The target is a HIT domain-containing protein from an unclassified Bartonella.

Target sequence: MNSQFSLDKRLENDTKLICSLKICDLRLLDDSRWPWLVLIPRIANVVELHMLDQTSQSAIFAEMMSVSQALHNIFPDAKINTGALGNIVRQLHIHIIARHENDVNWPGPVWGVAGKIAYDDEAAFTIMDKIKHALGKDVLN

Starting binder sequence: MKKIEIELTKKEALEKLAKVIGEKRAKRYDGYMIRLLLVILRTALKRAGVDLSNVEFIPKRSDR

A model of the two together, with the target as the first chain:
């Protein structure tokens, strides 16, 4: 049975698909000022983590950990920020971001910071490919 | 086992990238955070045939 999962248009417009994991899609947020990943469970009508059954919660958390580890392997001196903020885009999406003390807006969050610098296609491909390799085969769908 | 670490500022990284892909194309990355720029630089050098097997690029302290 296919779920009625549909990616929110704002998320689709602001991100590029890196890969599909077993329960989530992993996407790159299109702002090259931060290594900024978004993990989106492919579950229809999900707005909150606590509303999911325990099996789904555990699977999503495992993928959050794998993605966090992959990102930290690429950027070993990063402080990893993790959060879900659904005030504008209500579809459940989880941010995993490599932060550094000299990055834009440190120590503030990346949300609402003007001056977005989109990736060009070749740069996006390069970064996404590196992330996929850091995740390894066993995590990919 | 750790590799030889080459410390670069953003300016130095952009200059090295410009020598490989041309100044006009390198300028497109001026706003990227340094660690992403270093990933891009490494990839460009590998495509140009440079052996980087024992080399790692890291930001100079001023860019960390």
């Amino acid at each position: 049975m296919n779920s009625q999962f549909s990616l929110d248009k704002r998320l689709e417009n602001d991100t590029k698909l890196i890969c599909s994991l077993k329960i989530c899609d992993l996407r790159l947020l299109d702002d090259s000022r931060w290594p900024w990943l978004v993990l989106i469970p492919r579950i229809a009508n999900v707005v909150e983590l606590h509303m999911l059954d325990q099996t789904s919660q555990s699977a999503i958390f495992a993928e959050m950990m794998s993605v966090s580890q992959a990102l930290h392997n690429i950027f070993p001196d990063a402080k990893i920020n993790t959060g879900a903020l659904g005030n504008i885009v209500r579809q459940l999406h989880i941010h995993i971001i490599a932060r550094h003390e000299n990055d834009v807006n440190w120590p503030g969050p990346v949300w609402g910071v003007a001056g977005k610098i989109a990736y060009d296609d070749e740069a996006a491909f390069t970064i996404m490919d590196k992330i996929k390799h850091a995740l390894g085969k066993d995590v990919l769908n | 086992m750790k590799k030889i670490e080459i410390e670069l500022t953003k300016k130095e990284a952009l200059e090295k990238l410009a020598k490989v892909i041309g100044e006009k194309r390198a300028k497109r990355y001026d706003g990227y955070m340094i660690r992403l720029l270093l990933v891009i630089l490494r990839t460009a050098l590998k495509r140009a045939g440079v052996d980087l097997s024992n080399v790692e690029f890291i930001p100079k302290r001023s860019d960390r």

Every structure and outcome here is computed, and none has been confirmed by experiment.

## Trial 1: R47→K

Is predicted binding to the target enhanced by the R47→K variant?

Result: No, it is greatly diminished. In the starting design, R47 sits in the binder's third helix and forms a salt bridge with target E122. Lysine keeps the positive charge, yet the variant cannot be placed reliably on the target. In this design, the pairing may depend on arginine's longer reach. The starting design remains the parent sequence, the one that further mutations build on.

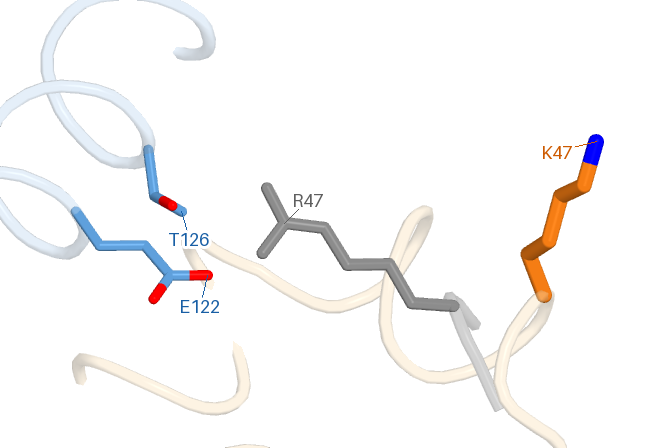
R47→K laid onto the parent's pose near target E122 and T126, with the old side chain gray, the new one orange and target residues blue. Only one of the repeated predictions is pictured each time, with dashes for its possible hydrogen bonds; the description keeps to bonds found in a majority of the models.

## Trial 2: R28→H

Does R28→H improve predicted binding to the target?

Result: No, it makes it much worse. R28, in the binder's second helix, forms a salt bridge with D120 on a target loop. Histidine is shorter and mostly uncharged at neutral pH, so it is probably a poor substitute here. No dependable binding arrangement emerges, and R28 stays.

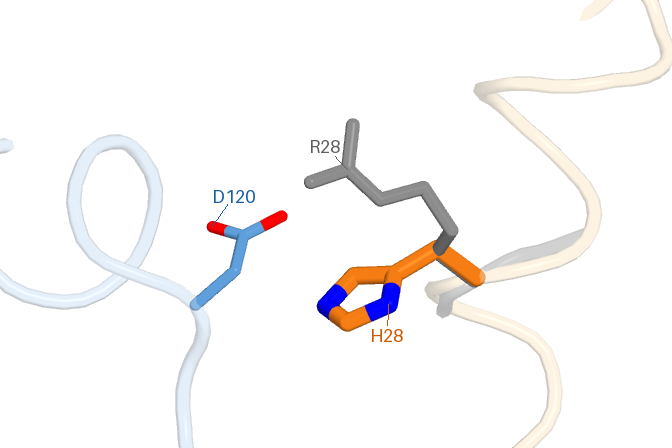
R28→H laid onto the parent's pose beside target D120.

## Trial 3: R35→A

True or false: compared with the parent sequence, R35→A changes predicted binding very little.

Result: False; it deteriorates sharply. From the binder's third helix, R35 lies against target F75 and H100, hydrogen-bonds to that histidine and forms a salt bridge with target D77. Alanine's methyl group has neither the reach nor the polarity for this work, which likely explains why the modelled complex becomes uncertain. The mutation is dropped.

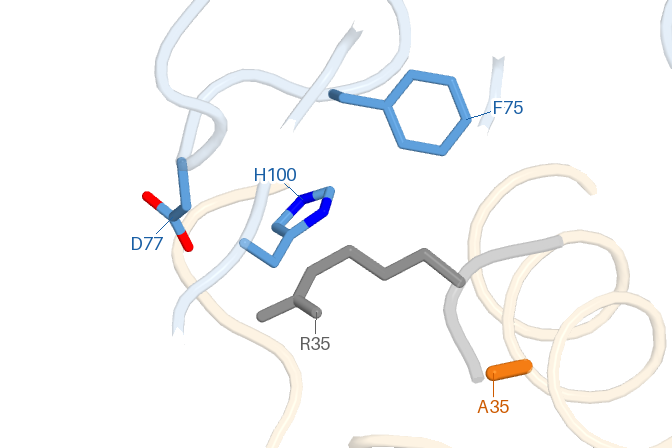
R35→A with target F75, D77 and H100.

## Trial 4: L36→F

Does the L36→F variant represent an improvement in predicted binding?

Result: No, a large regression. L36, also in the binder's third helix, nestles among target S32, P35, F75, Y119 and I127. Phenylalanine suits the largely hydrophobic surroundings, but its rigid ring may be too bulky for the space. The variant has no well-defined position on the target, so leucine stays.

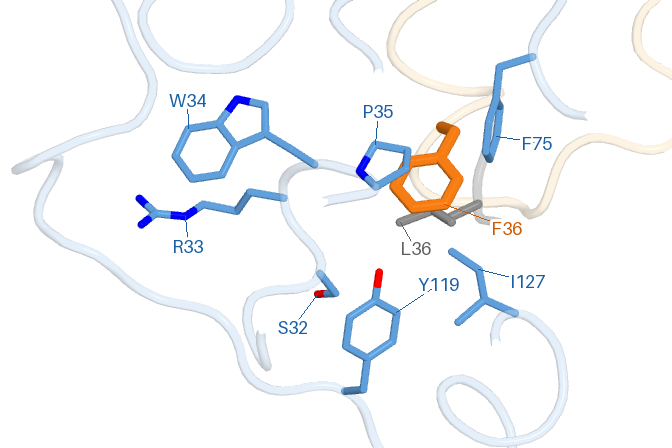
L36→F among target residues including S32, P35, F75, Y119 and I127.

## Trial 5: Y32→W

Classify the effect of Y32→W on predicted binding as increased, decreased or unchanged.

Result: Decreased, by a wide margin. Y32 lies in a binder loop, touching target S32, I117, Y119 and A123 and hydrogen-bonding to the backbone of target D120. With tryptophan, it is unclear how the binder would dock. The broader indole ring plausibly overfills this site, and the mutation is discarded.

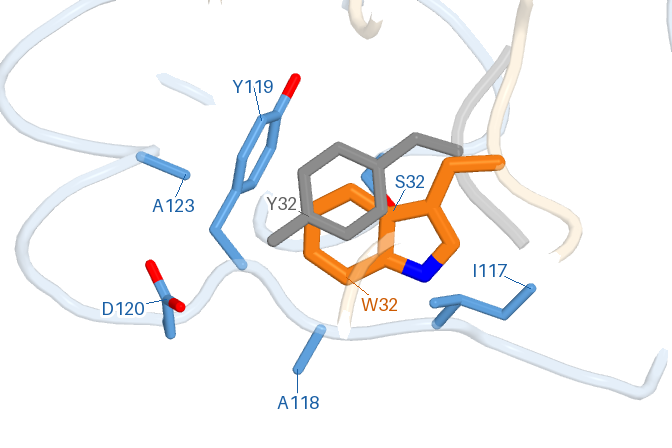
Y32→W laid onto the parent's pose near target S32, I117, Y119, D120 and A123.

## Trial 6: Y32→F

Predict the direction in which Y32→F shifts affinity for the target.

Result: Upward; computed affinity rises. Phenylalanine keeps tyrosine's ring contacts with target S32, I117, Y119 and A123, and gives up the hydrogen bond to the target's D120 backbone. The ring appears to be the valuable part. Burying a hydroxyl means stripping water from it, a cost that this bond may not have repaid. The variant becomes the parent sequence.

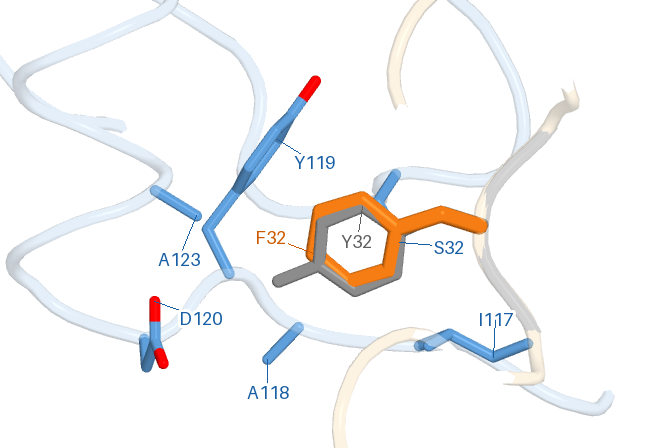
Y32→F with target S32, I117, Y119, D120 and A123.

## Trial 7: M33→N

Is predicted binding to the target enhanced by the M33→N variant?

Result: Yes, enhanced. M33, in the same binder loop, makes a backbone-to-backbone hydrogen bond with target S32 and rests against target R33 and P35. Asparagine keeps the S32 bond and R33 contact, and adds a hydrogen bond to the target's R33 backbone. It no longer touches target P35, and binder L36 loses contact with target F75. The new bond seems to outweigh those losses, so N33 joins F32 in the parent sequence.

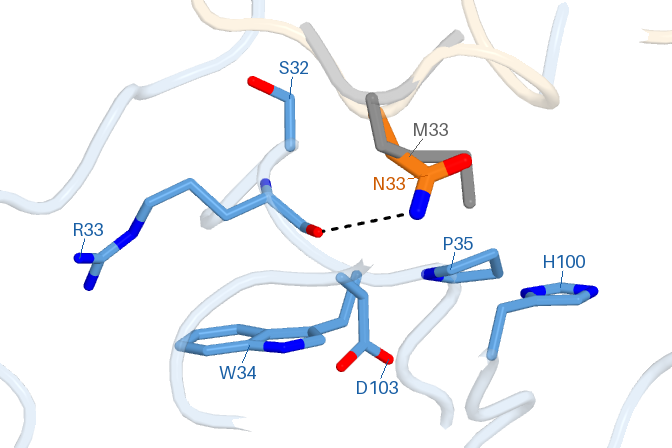
M33→N beside target S32, R33, P35 and H100.

## Trial 8: N33→D

Does N33→D improve predicted binding to the target?

Result: No, it makes it far worse. Aspartate retains the backbone bond to target S32 and touches target R33 and P35, but the hydrogen bond to the R33 backbone disappears. Although similar in shape to asparagine, a carboxylate cannot donate a hydrogen bond and is costly to shield from water. Either could contribute, and the nearby target arginine apparently does not compensate. N33 stays.

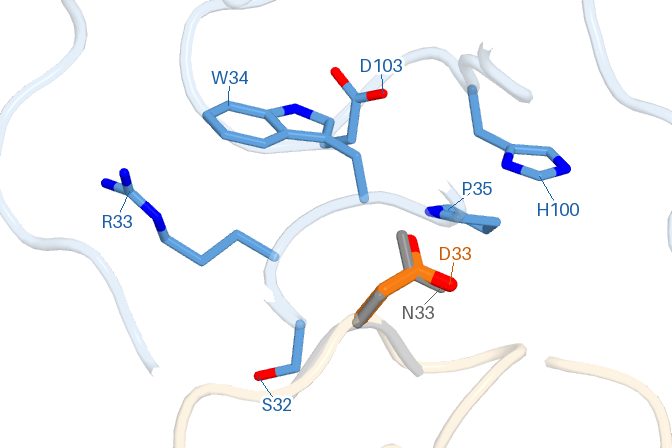
N33→D beside target S32, R33, P35 and H100.

## Trial 9: V39→G

True or false: compared with the parent sequence, V39→G changes predicted binding very little.

Result: False; it deteriorates severely. V39, in the binder's third helix, leans on I127 and K130 of a target helix. Glycine removes the side chain and also tends to destabilize helices. Either effect could explain why the variant finds no convincing fit to the target. Valine is retained.

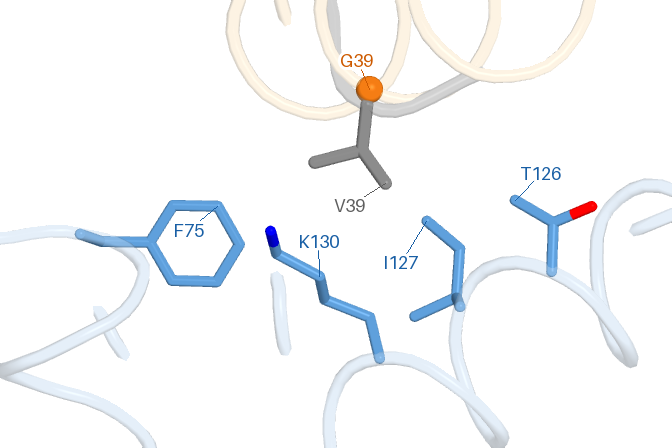
V39→G laid onto the parent's pose near target F75, T126, I127 and K130.

## Trial 10: R47→L

Does the R47→L variant represent an improvement in predicted binding?

Result: No; it is neither appreciably better nor worse. In the current parent sequence, binder R47 has no persistent contact with the target, and leucine makes none either. The starting design's salt bridge to target E122 is already gone, which may be why this position is tolerant now although lysine was so damaging earlier. With nothing gained, R47 stays.

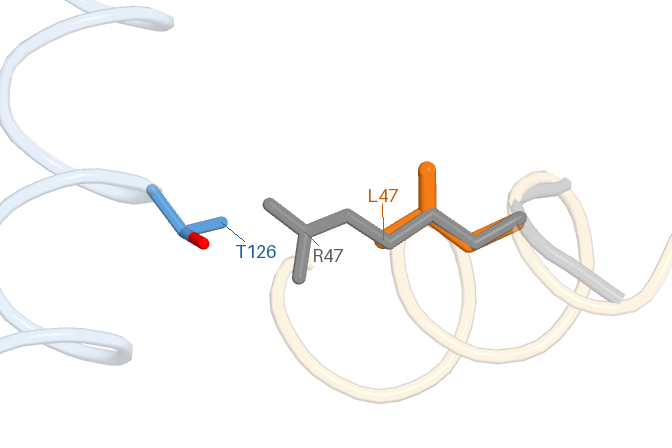
R47→L near target T126.

## Trial 11: R35→E

Classify the effect of R35→E on predicted binding as increased, decreased or unchanged.

Result: Decreased. Like arginine, glutamate lies against target F75 and H100 and hydrogen-bonds to the histidine. However, the salt bridge with target D77 is lost, and a negative charge now sits near that aspartate. The surviving interactions may soften the penalty, but the mutation is not kept.

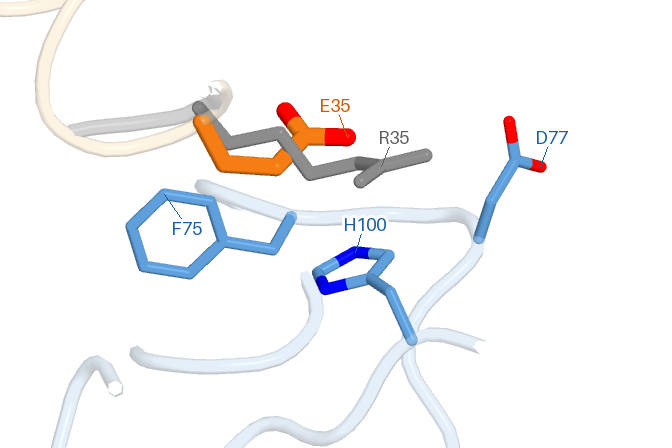
R35→E with target F75, D77 and H100.

## Trial 12: F32→Q

Predict the direction in which F32→Q shifts affinity for the target.

Result: Downward; computed affinity drops steeply. Binder F32 sets its ring among target S32, I117, Y119 and A123, whereas the glutamine variant has no trustworthy placement. A flexible polar chain is probably a poor replacement for that flat, nonpolar surface. Together with the tyrosine and tryptophan results, this points to a site that prefers a plain phenyl ring. F32 stays.

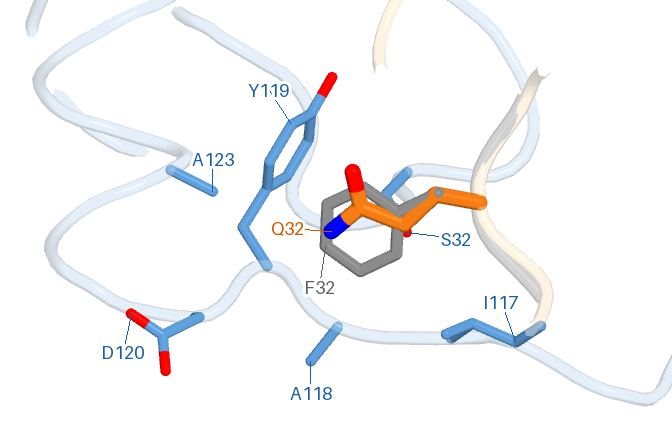
F32→Q with target S32, I117, Y119, D120 and A123.

## Trial 13: L36→W

Is predicted binding to the target enhanced by the L36→W variant?

Result: No, it is strongly diminished. Binder L36 now touches target S32, P35, Y119 and I127. Tryptophan, like phenylalanine before it, leaves the arrangement of the complex unresolved. That both aromatics fare so badly supports the idea of a pocket with little spare room. The parent sequence keeps leucine.

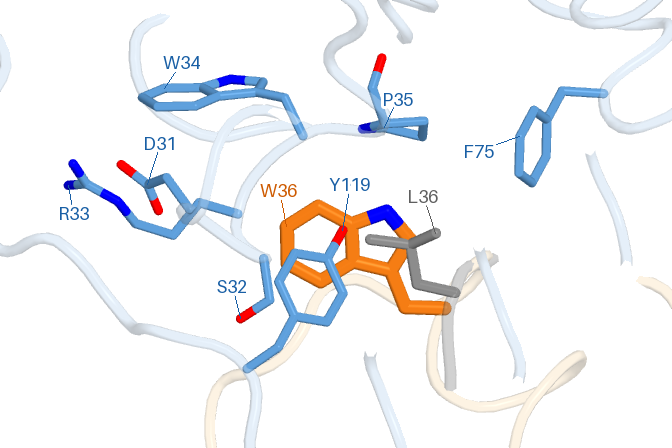
L36→W laid onto the parent's pose near target S32, W34, P35, F75 and Y119.

## Trial 14: N33→H

Does N33→H improve predicted binding to the target?

Result: No, it makes it worse. Histidine preserves the backbone bond to target S32, touches target R33, P35 and H100, and hydrogen-bonds to H100. Yet it lacks asparagine's bond to the target's R33 backbone, as methionine and aspartate do. That particular bond seems more valuable than a wider spread of contacts, and N33 is retained.

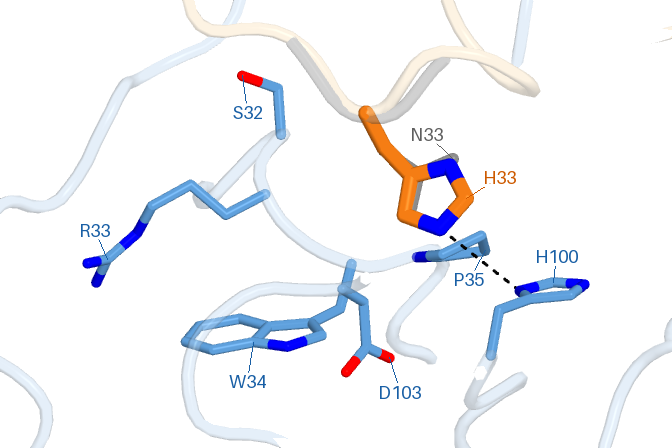
N33→H beside target S32, R33, P35 and H100.

## Trial 15: R47→A

True or false: compared with the parent sequence, R47→A changes predicted binding very little.

Result: True. Neither arginine nor alanine engages the target consistently from this spot in the binder's third helix. Losing the charge and most of the side chain has little effect, which agrees with the leucine result and suggests the position is now peripheral. The parent sequence is unchanged.

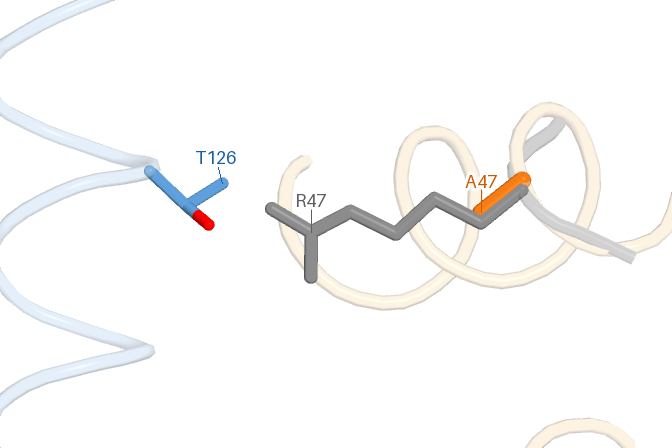
R47→A near target T126.

## Trial 16: L36→I

Does the L36→I variant represent an improvement in predicted binding?

Result: No; it comes out about level. Isoleucine meets the same target residues as leucine: S32, P35, Y119 and I127. These side chains have the same volume but branch differently, so the pocket appears to care more about size than about exact branching. Leucine stays.

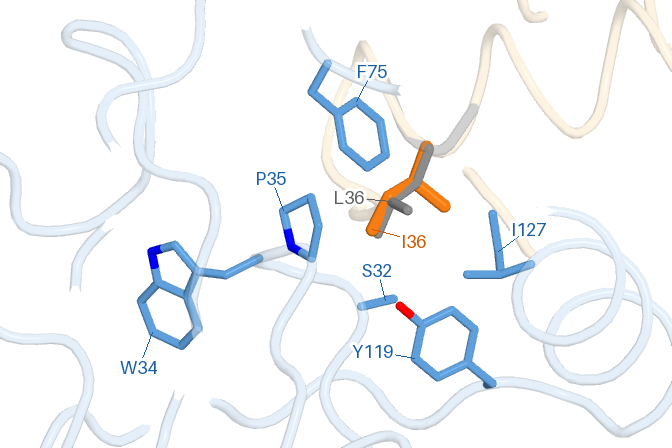
L36→I among target residues including S32, P35, Y119 and I127.

## Trial 17: I40→S

Classify the effect of I40→S on predicted binding as increased, decreased or unchanged.

Result: Decreased. I40, in the binder's third helix, covers target A123, while the smaller, polar serine only grazes A123 and T126. Elsewhere, binder Y29 loses its hydrogen bond to target D120, binder F32 loses contact with target I117, and binder V39 with target I127. Binder R28 does gain a contact with target D120. Isoleucine's bulk probably helps seat the surrounding interface, and it is kept.

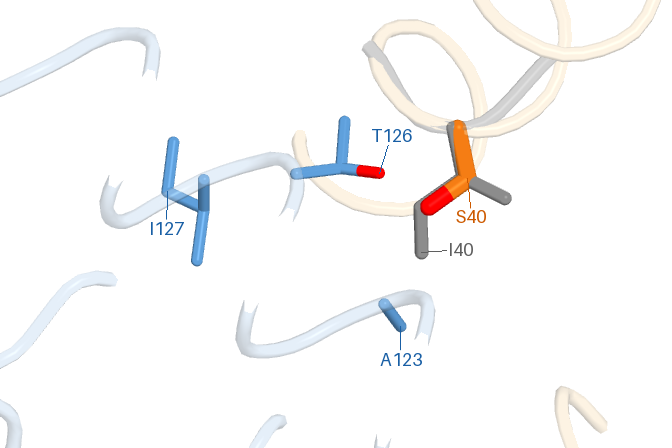
I40→S with target A123, T126 and I127.

## Trial 18: G31→F

Predict the direction in which G31→F shifts affinity for the target.

Result: Downward; computed affinity falls. G31, in the binder loop just before F32, only brushes target R33 and I117. Phenylalanine makes fuller contact with I117, so the contacts do not explain the decline. One possibility is that the loop needs a backbone conformation that comes more easily to glycine. G31 stays.

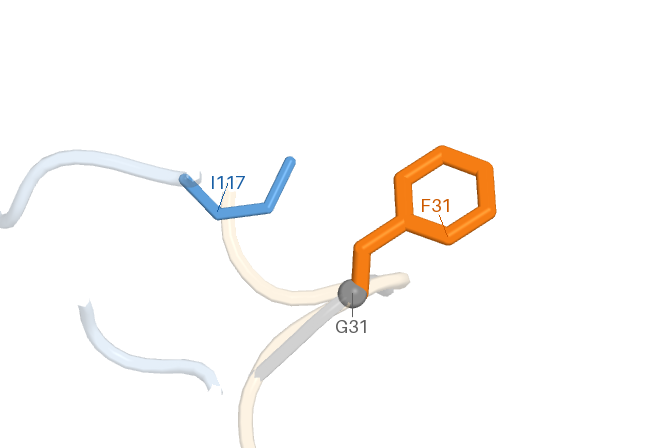
G31→F beside target I117.

## Trial 19: R35→K

Is predicted binding to the target enhanced by the R35→K variant?

Result: No, it is greatly diminished. Lysine touches target F75, A78 and H100, but loses both the salt bridge to D77 and the hydrogen bond to H100. New contacts of binder N33 with target W34, and binder V39 with target F75, do not make up the difference. Glutamate keeps the H100 bond and suffers less, so positive charge alone seems insufficient. Arginine's broad guanidinium group is probably what lets it serve both partners, and R35 stays.

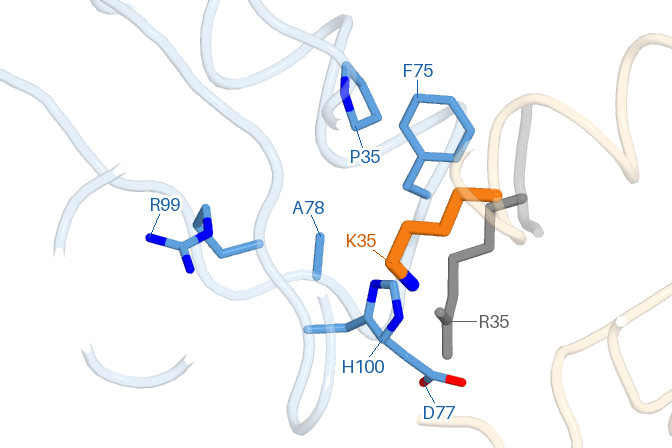
R35→K with target residues including F75, D77, A78 and H100.

## What this target wants

The best design carries Y32→F + M33→N. It is predicted to bind far better than the starting design, with a confidently modelled interface.

Final binder sequence: MKKIEIELTKKEALEKLAKVIGEKRAKRYDGFNIRLLLVILRTALKRAGVDLSNVEFIPKRSDR

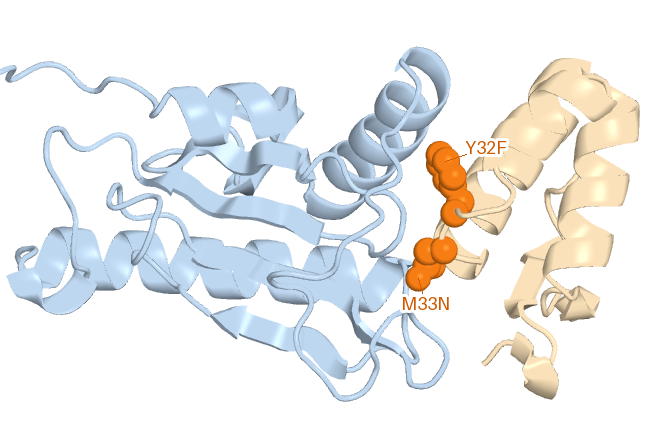
The final complex, with the target pale blue, the binder pale orange and the side chains that differ from the start as orange spheres.

The predictions favor a closely fitted hydrophobic center. Binder position 32 does best with phenylalanine against target S32, I117, Y119 and A123. Position 36 suits leucine or isoleucine, against target S32, P35, Y119 and I127. Binder V39 and I40 extend this surface along the target helix bearing A123, I127 and K130.

Around that center, the predictions favor specific polar groups: asparagine at binder position 33 to bond with the target's R33 backbone, and arginine at 35 to engage target D77 and H100. The final model also pairs binder R25 with target E122, Y29 with target D120, T43 with target T126, and the backbone of S62 with target N102, though no trial tests those binder positions.

Binder R28 and R47 are sensitive in the starting design, but their salt bridges are absent from the final model, where position 47 tolerates leucine or alanine. The changes to avoid, by these predictions, are tryptophan or glutamine at 32, aspartate or histidine at 33, aromatics at 36, phenylalanine in place of G31, shrinking V39 or I40, and replacing R35, even with lysine.